Designing a minibinder against the ribonuclease P protein component

The target is the ribonuclease P protein component from Caldanaerobius.

Target sequence: MLHTIRLKRSDDFKNVFENGRYLSNEYFVVYYFKNGLNYNRVGFSSSKRIGKKVRRNRAKRLLKEVYRINEENIKKGYDIVLIARDGIFEVDFYKLQETFILTLKRGNLIAD

Starting binder sequence: EEEELEKAIKKAKEYINQYKNGEITKDELWDNLLDILMELIDWFDSKGFSEEEAGPFAPEFFAVIYKEFRIELNQ

Co-folded model of the target and the binder:
Amino acid sequence: MLHTIRLKRSDDFKNVFENGRYLSNEYFVVYYFKNGLNYNRVGFSSSKRIGKKVRRNRAKRLLKEVYRINEENIKKGYDIVLIARDGIFEVDFYKLQETFILTLKRGNLIAD
Amino acid sequence: EEEELEKAIKKAKEYINQYKNGEITKDELWDNLLDILMELIDWFDSKGFSEEEAGPFAPEFFAVIYKEFRIELNQ
């Protein structure tokens, strides 16, 4: 079970994009912003370059899974938006997870 | 980079007009705005910009879009 609440409203995404920072790699982009709460809120999206809705939903599920598995290692109090890029299907899950952790470390989002 | 941001804003205005005309939903508008943002990020990556060099573009993009969008919603 996720310990994180899902960002579902477009207005919630606005604040992250207007005031947050982003990090990118070949597989996804992450936007993040300190939210002042004692928990995280997370949104998942995908690039249209990935293709049709079925493929975009598969890409989002990969990001959801990697987030879920690593959720306890992520610092609390952030709004986070993960956006899949078309390269996400060209890597196995272990590489995706490694890249996820390294990317979030660059943003100081990983708890010690 | 300013030229690419201007292209992105022009595309965004087209989707905003479609939303205002009832041609697309609010969720569809946000999906398309996100895709424009991802195209900008892809462009910056292709030119070798770092995340620090490219970071301000999203605030600028959404500031312009939100001013235009907000003005018409607050009638």

All structures and effects on binding described here are computed predictions, not laboratory measurements.

Round 1. Binder Asp45 forms a salt bridge with target Arg85, and binder Ala58 rests against target Tyr31. What does D45P/A58I do? Prediction: The variant is expected to bind about as tightly as the starting design, which remains the parent, the best design so far and the basis for the next substitutions. Pro45 gives up the bridge, while Ile58 still meets Tyr31. Either the bridge matters little or the larger side chain at 58 makes up for it.

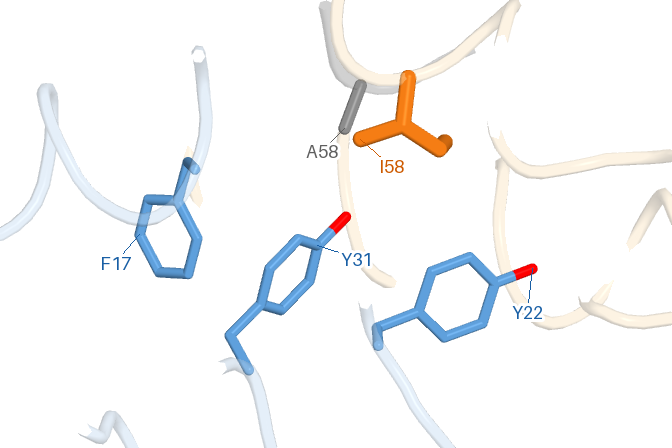
A58I is shown with the old side chain in gray, the new one in orange, and target Phe17, Tyr22 and Tyr31 in blue. Here and below, any dashes link polar atoms that lie close in one sampled model; the description keeps to bonds found in a majority of the models.

Round 2. Binder Glu51 lies against the target's Tyr22 and Leu23, hydrogen-bonds to its Ser24 backbone and pairs with its Arg106. What happens when E51K/A58W replaces this glutamate along with the alanine beside target Tyr31? Prediction: This design is predicted to bind more weakly and is set aside. It cannot be placed reliably on the target, so its contacts are unknown. Lysine might be repelled by Arg106, or tryptophan might be too large for its space.

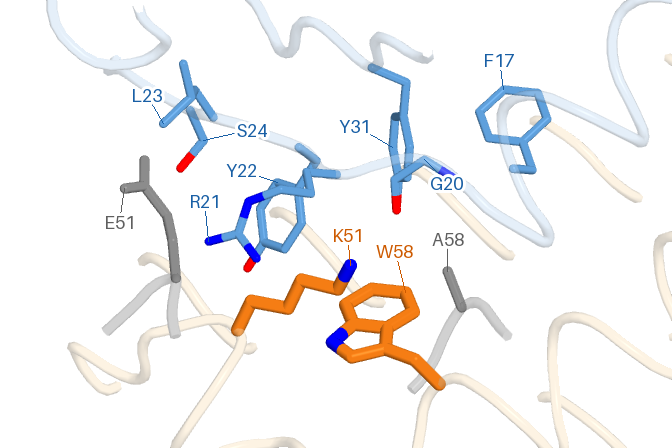
E51K/A58W is overlaid on the parent's pose, near target Tyr22, Leu23, Ser24 and Tyr31.

Round 3. Binder Glu52 only grazes target Arg21, and binder Ala58 still faces target Tyr31. How does E52V/A58E fare? Prediction: Weaker binding is predicted, and the parent stays. The modelled arrangement is too uncertain to read. Pressing a charged glutamate against an aromatic surface could be costly, though the valine may also contribute.

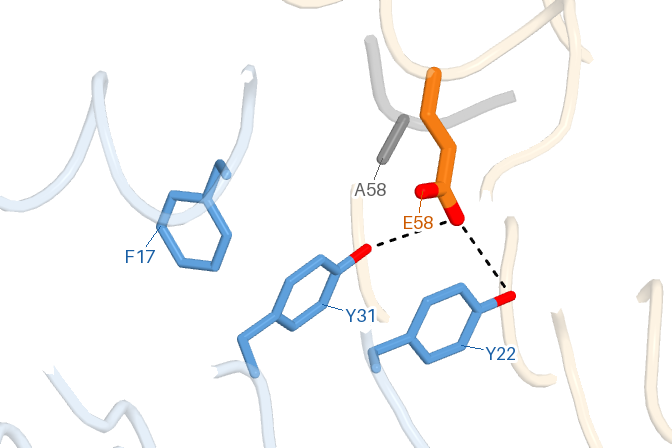
A58E appears with target Phe17, Tyr22 and Tyr31.

Round 4. Binder Gly55, in the third helix, makes only faint contact with target Tyr22. What comes of giving it a side chain with G55Q? Prediction: The variant is predicted to bind more tightly and becomes the parent. Gln55 lies along target Arg21 and Tyr22 and hydrogen-bonds to the Tyr22 backbone. Binder Glu52 gains a salt bridge to Arg21, while binder Ile41 loses touch with target Tyr31. Glutamine probably helps by reaching a backbone group on the target's strand, and it also suits a helix better than flexible glycine does.

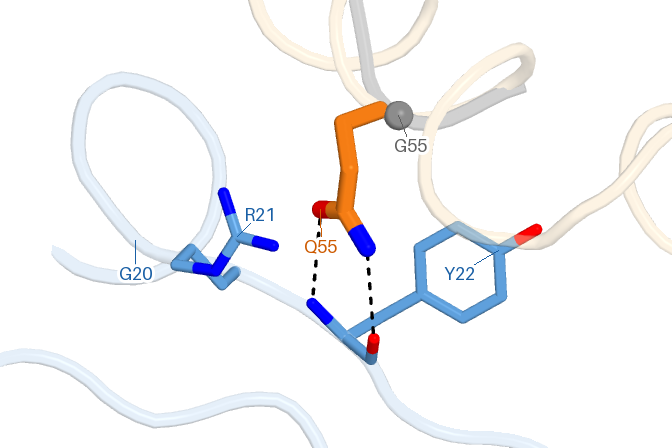
G55Q is drawn beside target Gly20, Arg21 and Tyr22.

Round 5. Binder Trp30 leans on target Ser10 and Phe13. Does removing its rings with W30Q matter? Prediction: Computed binding hardly changes, so tryptophan stays. Gln30 just brushes Ser10. Elsewhere, binder Leu34 reaches target Ile83 and binder Pro59 leaves target Glu18. The tryptophan's contacts seem either minor or readily offset.

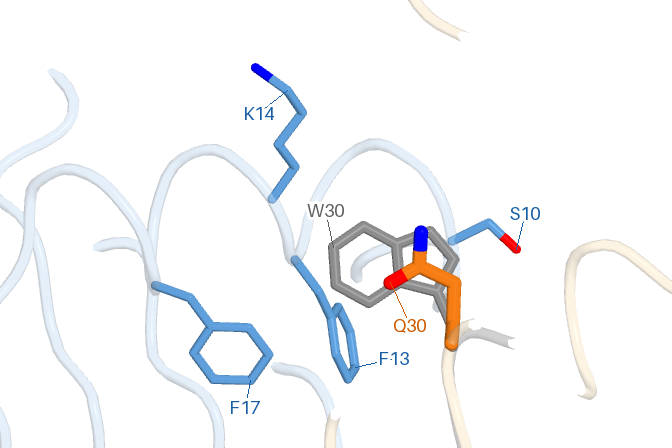
W30Q is shown near target Ser10, Phe13, Lys14 and Phe17.

Round 6. Binder Asp35 hydrogen-bonds to target Ser47 and lies against target Lys48, bonding to its backbone. Binder Ile41 touches target Tyr22 and Val29. What if D35E/I41V lengthens the first and shortens the second? Prediction: The pair is expected to bind much like the parent and is not kept. Glu35 holds the Lys48 contacts but not the Ser47 bond, and Val41 reaches only Tyr22. Both substitutions may be neutral, or their effects may cancel.

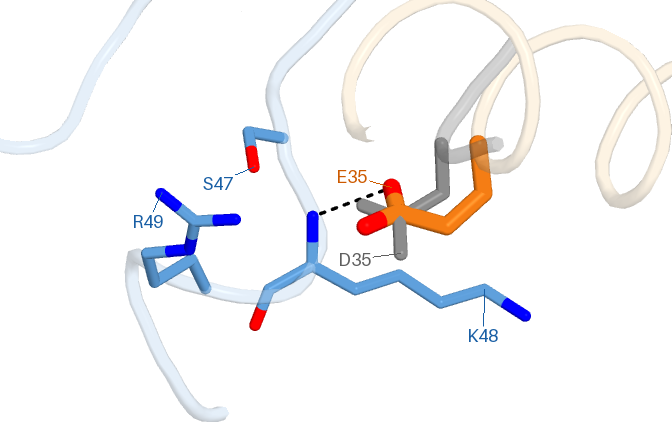
D35E appears beside target Ser47, Lys48 and Arg49.

Round 7. Binder Lys26 hydrogen-bonds to target Ser10, and binder Ile41 covers target Tyr22 and Val29. What follows from K26N/I41S? Prediction: The design is predicted to bind more weakly, and the parent stands. Asn26 finds no lasting partner, while Ser41 touches Tyr22 and hydrogen-bonds to target Tyr31. The binder shifts, making new contacts with target Tyr31, Ser47 and Lys48, but its Trp30, Asn32 and Leu34 lose their respective holds on target Ser10, Lys48 and Phe17. A small polar serine may cover this nonpolar patch poorly, although losing the lysine could also matter.

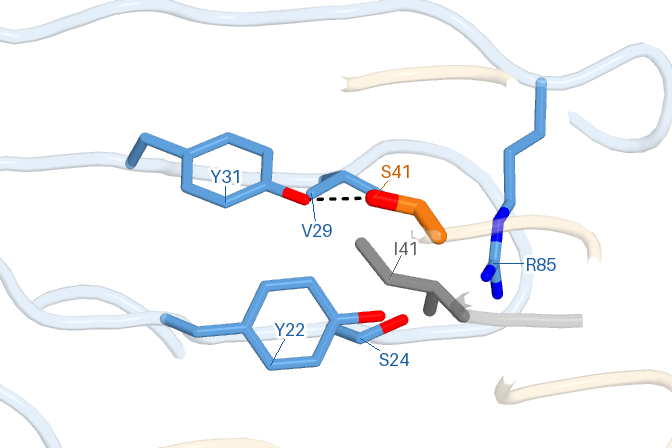
I41S is drawn among target Tyr22, Ser24, Val29, Tyr31 and Arg85.

Round 8. Binder Asp35 engages target Ser47 and Lys48, and binder Pro59 sits against target Glu18. What is the effect of D35E/P59S? Prediction: Tighter binding is predicted, and both substitutions carry forward. Glu35 keeps the hydrogen bonds and adds a salt bridge to target Arg49, while Ser59 only skims the target. Binder Asp31 now pairs with target Arg56 and binder Gln55 bonds to the target's Gly20 backbone, though some packing elsewhere is lost. The longer acid may reach the basic patch better, and removing proline may relax the helix. Since D35E makes no such bridge in round 6, its value may depend on context.

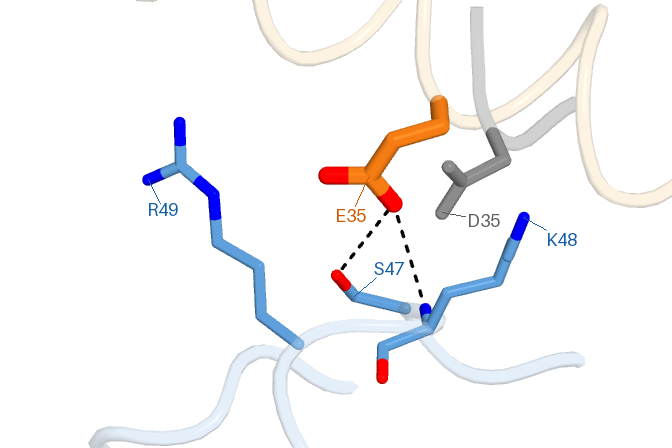
D35E is shown with target Ser47, Lys48 and Arg49.

Round 9. Binder Trp30 now rests on target Phe17, and binder Ser59 lightly touches target Phe17, Glu18 and Gly20. Where does W30Y/S59K lead? Prediction: Modelled binding stays level, and neither substitution is adopted. Tyr30 meets Phe17 and hydrogen-bonds to target Ser45, while Lys59 scarcely reaches Glu18. Gains and losses elsewhere, including the loss of binder Gln55's bond to Gly20, may even out.

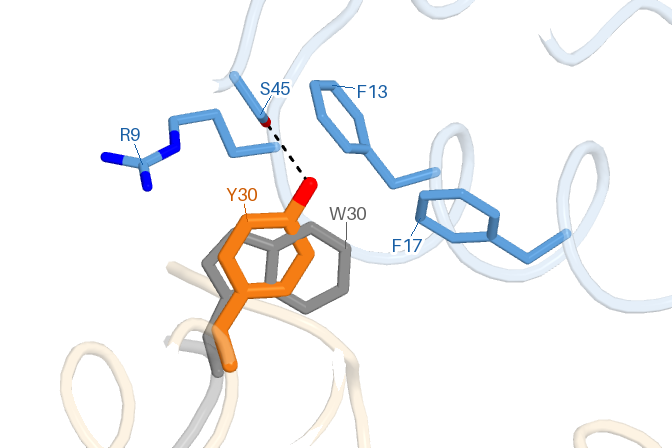
W30Y appears with target Arg9, Phe13, Phe17 and Ser45.

Round 10. With binder Ser59 still only skimming target Phe17, Glu18 and Gly20, what does S59N do alone? Prediction: The variant is predicted to bind about equally well, so serine remains. Asn59 hydrogen-bonds to the backbones of those residues, but binder Gln55 loses its Gly20 bond and binder Tyr66 leaves Glu18. New hydrogen bonds may add little when they displace existing ones, including bonds to water.

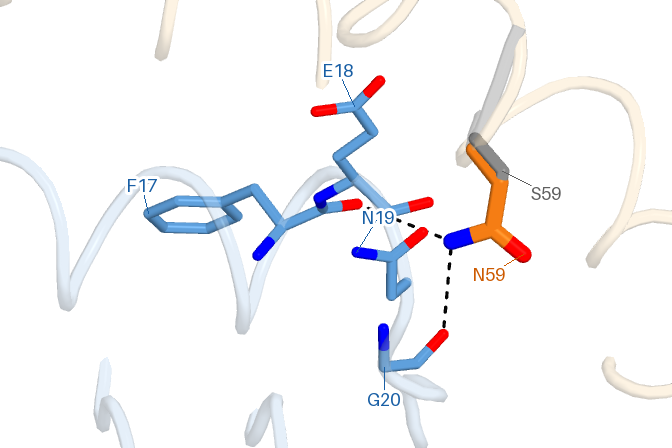
S59N is drawn next to target Phe17, Glu18, Asn19 and Gly20.

Round 11. Binder Ala58 now touches target Tyr22, and binder Ala63 touches target Glu18. How does A58M/A63K compare with the parent? Prediction: It is predicted to bind more tightly and takes over as parent. Each new residue keeps the same partner, while binder Ile41 and Ala54 regain target Val29 and Tyr22, respectively. Flexible methionine may fill space beside the ring, and lysine may complement the charge of Glu18, although no salt bridge appears. Their contributions cannot be separated.

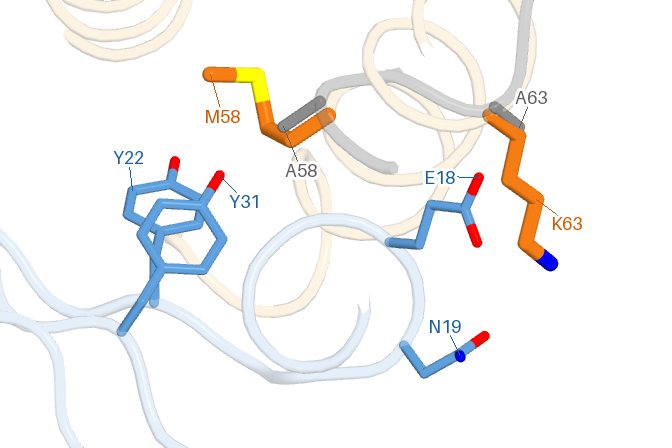
A58M/A63K is shown with target Glu18, Asn19, Tyr22 and Tyr31.

Round 12. Binder Phe62 presses against target Phe17 and Glu18. What happens when F62I trades its ring for a branched chain? Prediction: Expected binding is essentially unchanged, and phenylalanine is retained. Ile62 keeps both partners and adds target Tyr31, while binder Glu39 replaces binder Asp42 in a bridge to target Arg49. Nonpolar bulk seems to suffice here, with or without a ring.

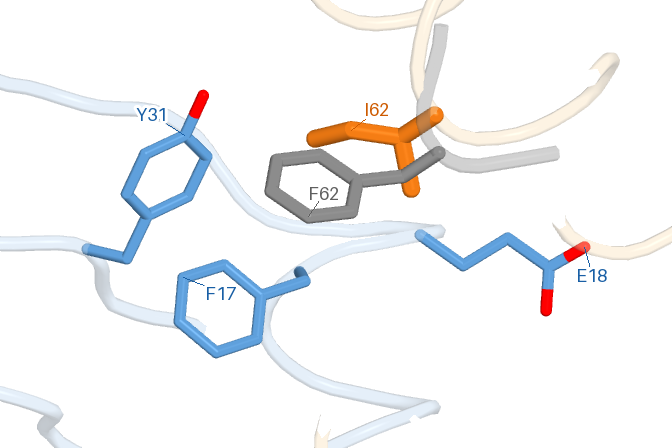
F62I appears beside target Phe17, Glu18 and Tyr31.

Round 13. Binder Glu35 bonds with target Ser47, Lys48 and Arg49, and binder Ile41 sits on target Tyr22 and Val29. What does E35L/I41F bring? Prediction: The variant is predicted to bind far more weakly and is dropped. Leu35 merely rests on Arg49, with the polar bonds gone. Phe41 adds target Tyr31, but binder Met38 loses target Val29 and Ile83, and binder Ala54 loses Tyr22. Removing the acid is probably costly, and the bulky ring may also displace its neighbors.

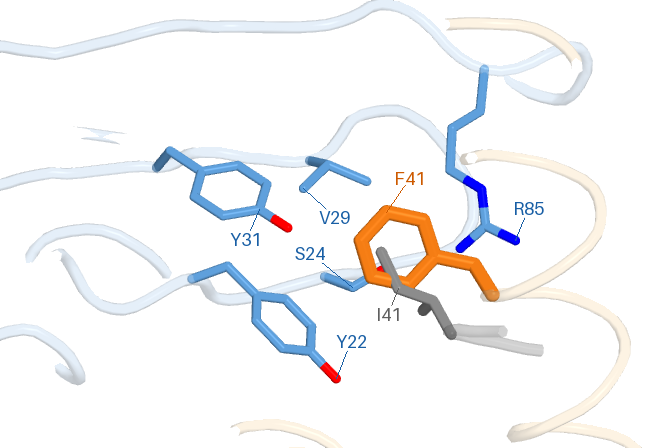
I41F is drawn among target Tyr22, Ser24, Val29, Tyr31 and Arg85.

Round 14. Binder Ala54 lies against target Tyr22, while binder Glu35 holds the target's stretch from Ser47 to Arg49. What about E35Y/A54F? Prediction: Much weaker binding is predicted, leaving the parent in place. Tyr35 lies along target Lys48 and Arg49 without the hydrogen bonds or salt bridge, and Phe54 hardly meets Tyr22. Binder Glu39 gains a bridge to Arg49, apparently without making up the loss. Together with round 13, this suggests that position 35 needs an acid, though each round also introduces a phenylalanine.

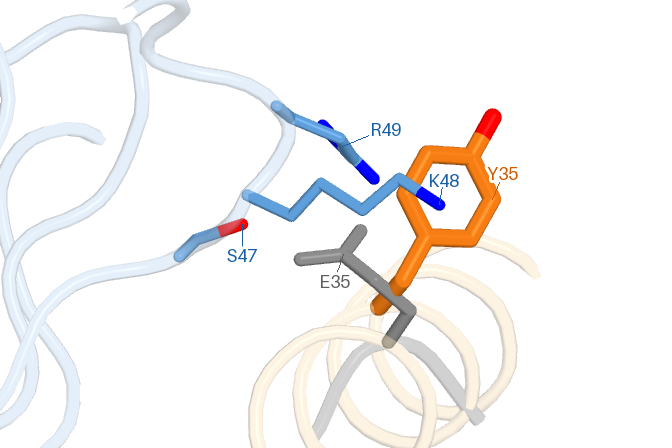
E35Y is shown next to target Ser47, Lys48 and Arg49.

Round 15. Binder Ile41 contacts target Tyr22 and Val29, and binder Glu51 combines packing with bonds to the target's Ser24 backbone and Arg106. How does I41L/E51F turn out? Prediction: This pair is predicted to bind far more weakly and is not carried on. Leu41 keeps the same partners. Phe51 lies against target Tyr22, Leu23 and Ser24 but makes neither polar bond, and binder Gln55 slips off target Arg21. The missing glutamate is the likelier cause, although the leucine is not tested alone.

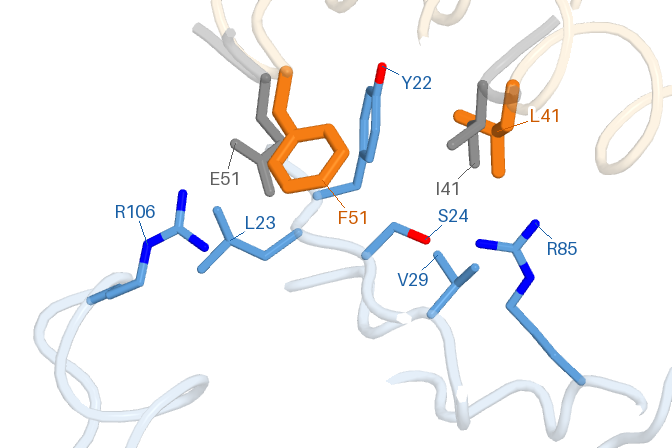
I41L/E51F appears with target Tyr22, Leu23, Ser24, Val29 and Arg106.

Round 16. Binder Leu37 touches target Tyr31, and binder Met38 touches target Val29, Ile83 and Arg85. What if they trade places through L37M/M38L? Prediction: The swapped design is predicted to bind more tightly and becomes the parent. Met37 spans target Phe17, Tyr31 and Ile83, and Leu38 meets target Val29 and Ser47. Binder Glu35 settles against Ser47, while binder Asp42 loses its bridge to target Arg49. With the composition unchanged, the gain probably reflects a better fit to the nonpolar face of the target's strands.

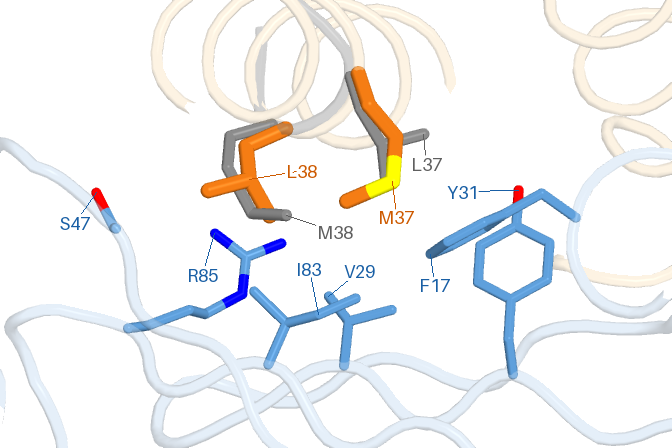
L37M/M38L is drawn with target Phe17, Val29, Tyr31, Ser47 and Ile83.

Round 17. Binder Met37 reaches target Phe17, Tyr31 and Ile83, and binder Glu51 still bonds to target Ser24 and Arg106. What results from M37I/E51M? Prediction: Modelled binding is weaker, so both substitutions are discarded. Ile37 only grazes Phe17 and Tyr31, and binder Trp30 loses Phe17. Met51 preserves the packing along the target's strand but not the polar bonds. Shorter reach at 37 and lost charge at 51 are both plausible causes.

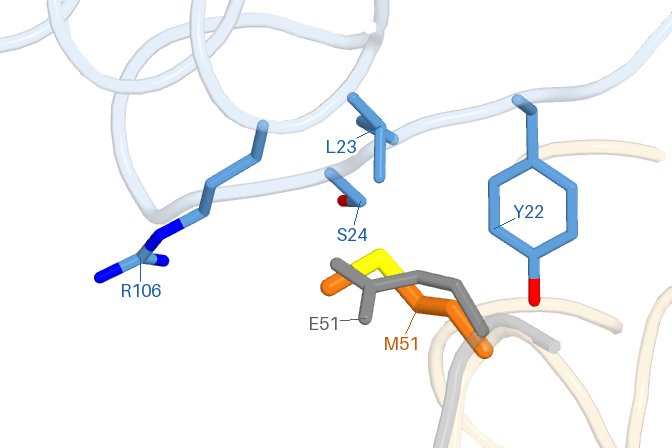
E51M is shown beside target Tyr22, Leu23, Ser24 and Arg106.

Round 18. Binder Arg70 sits close to target Lys14, another positive charge. Does reversing its charge with R70D make a difference? Prediction: The variant is expected to bind about the same, and arginine stays. Asp70 forms no stable contact with the target. Any repulsion is probably mild, perhaps because water screens these flexible side chains.

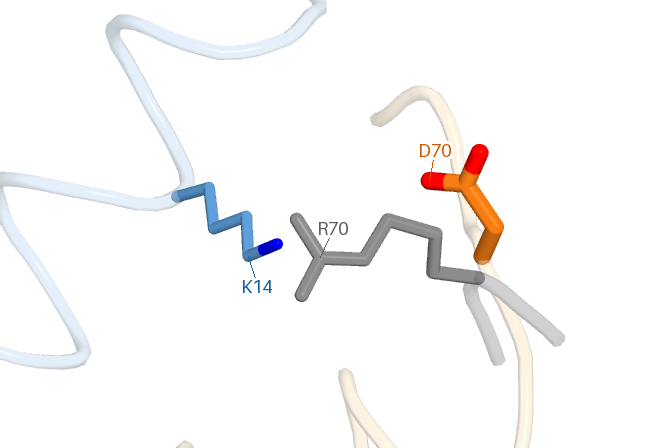
R70D appears with target Lys14.

The best design overall comes from round 16. It carries D35E/L37M/M38L/G55Q/A58M/P59S/A63K and is predicted to bind far more tightly than the starting design.

Final binder sequence: EEEELEKAIKKAKEYINQYKNGEITKDELWDNLLEIMLELIDWFDSKGFSEEEAQPFMSEFFKVIYKEFRIELNQ

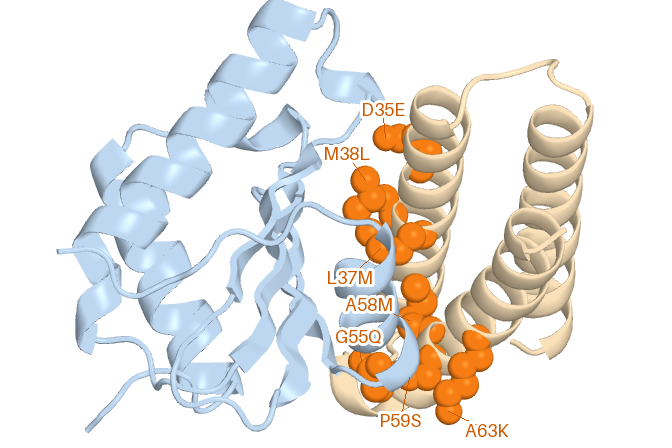
The final complex is shown with the target in pale blue, the binder in pale orange, and the side chains that differ from the start as orange spheres.

Against this target, the predictions favor a fitted nonpolar center flanked by acids. Binder Met37, Leu38, Ile41, Met58 and Phe62 cover the surface formed by target Phe17, Tyr22, Val29, Tyr31 and Ile83. Methionine at 37 with leucine at 38 is preferred over the reverse, position 41 appears to suit a medium-sized aliphatic side chain, and position 62 accepts phenylalanine or isoleucine.

Around that center, the predictions favor glutamate at binder position 35, facing target Ser47, Lys48 and Arg49, and at 51, facing the target's Ser24 backbone and Arg106. Every variant lacking an acid at either position is predicted to bind more weakly, though each carries a second substitution. Glutamine at binder position 55, bonding to the target's backbone, is the one gain traced to a single substitution. Serine at 59 and lysine at 63 each belong to a favored pair.

The predictions argue against giving up those acids and, less certainly, against serine or phenylalanine at binder position 41, a large ring at 54, and tryptophan or glutamate at 58. The substitutions tried at 30 and 70 change little, and extra hydrogen bonds alone do not ensure tighter predicted binding.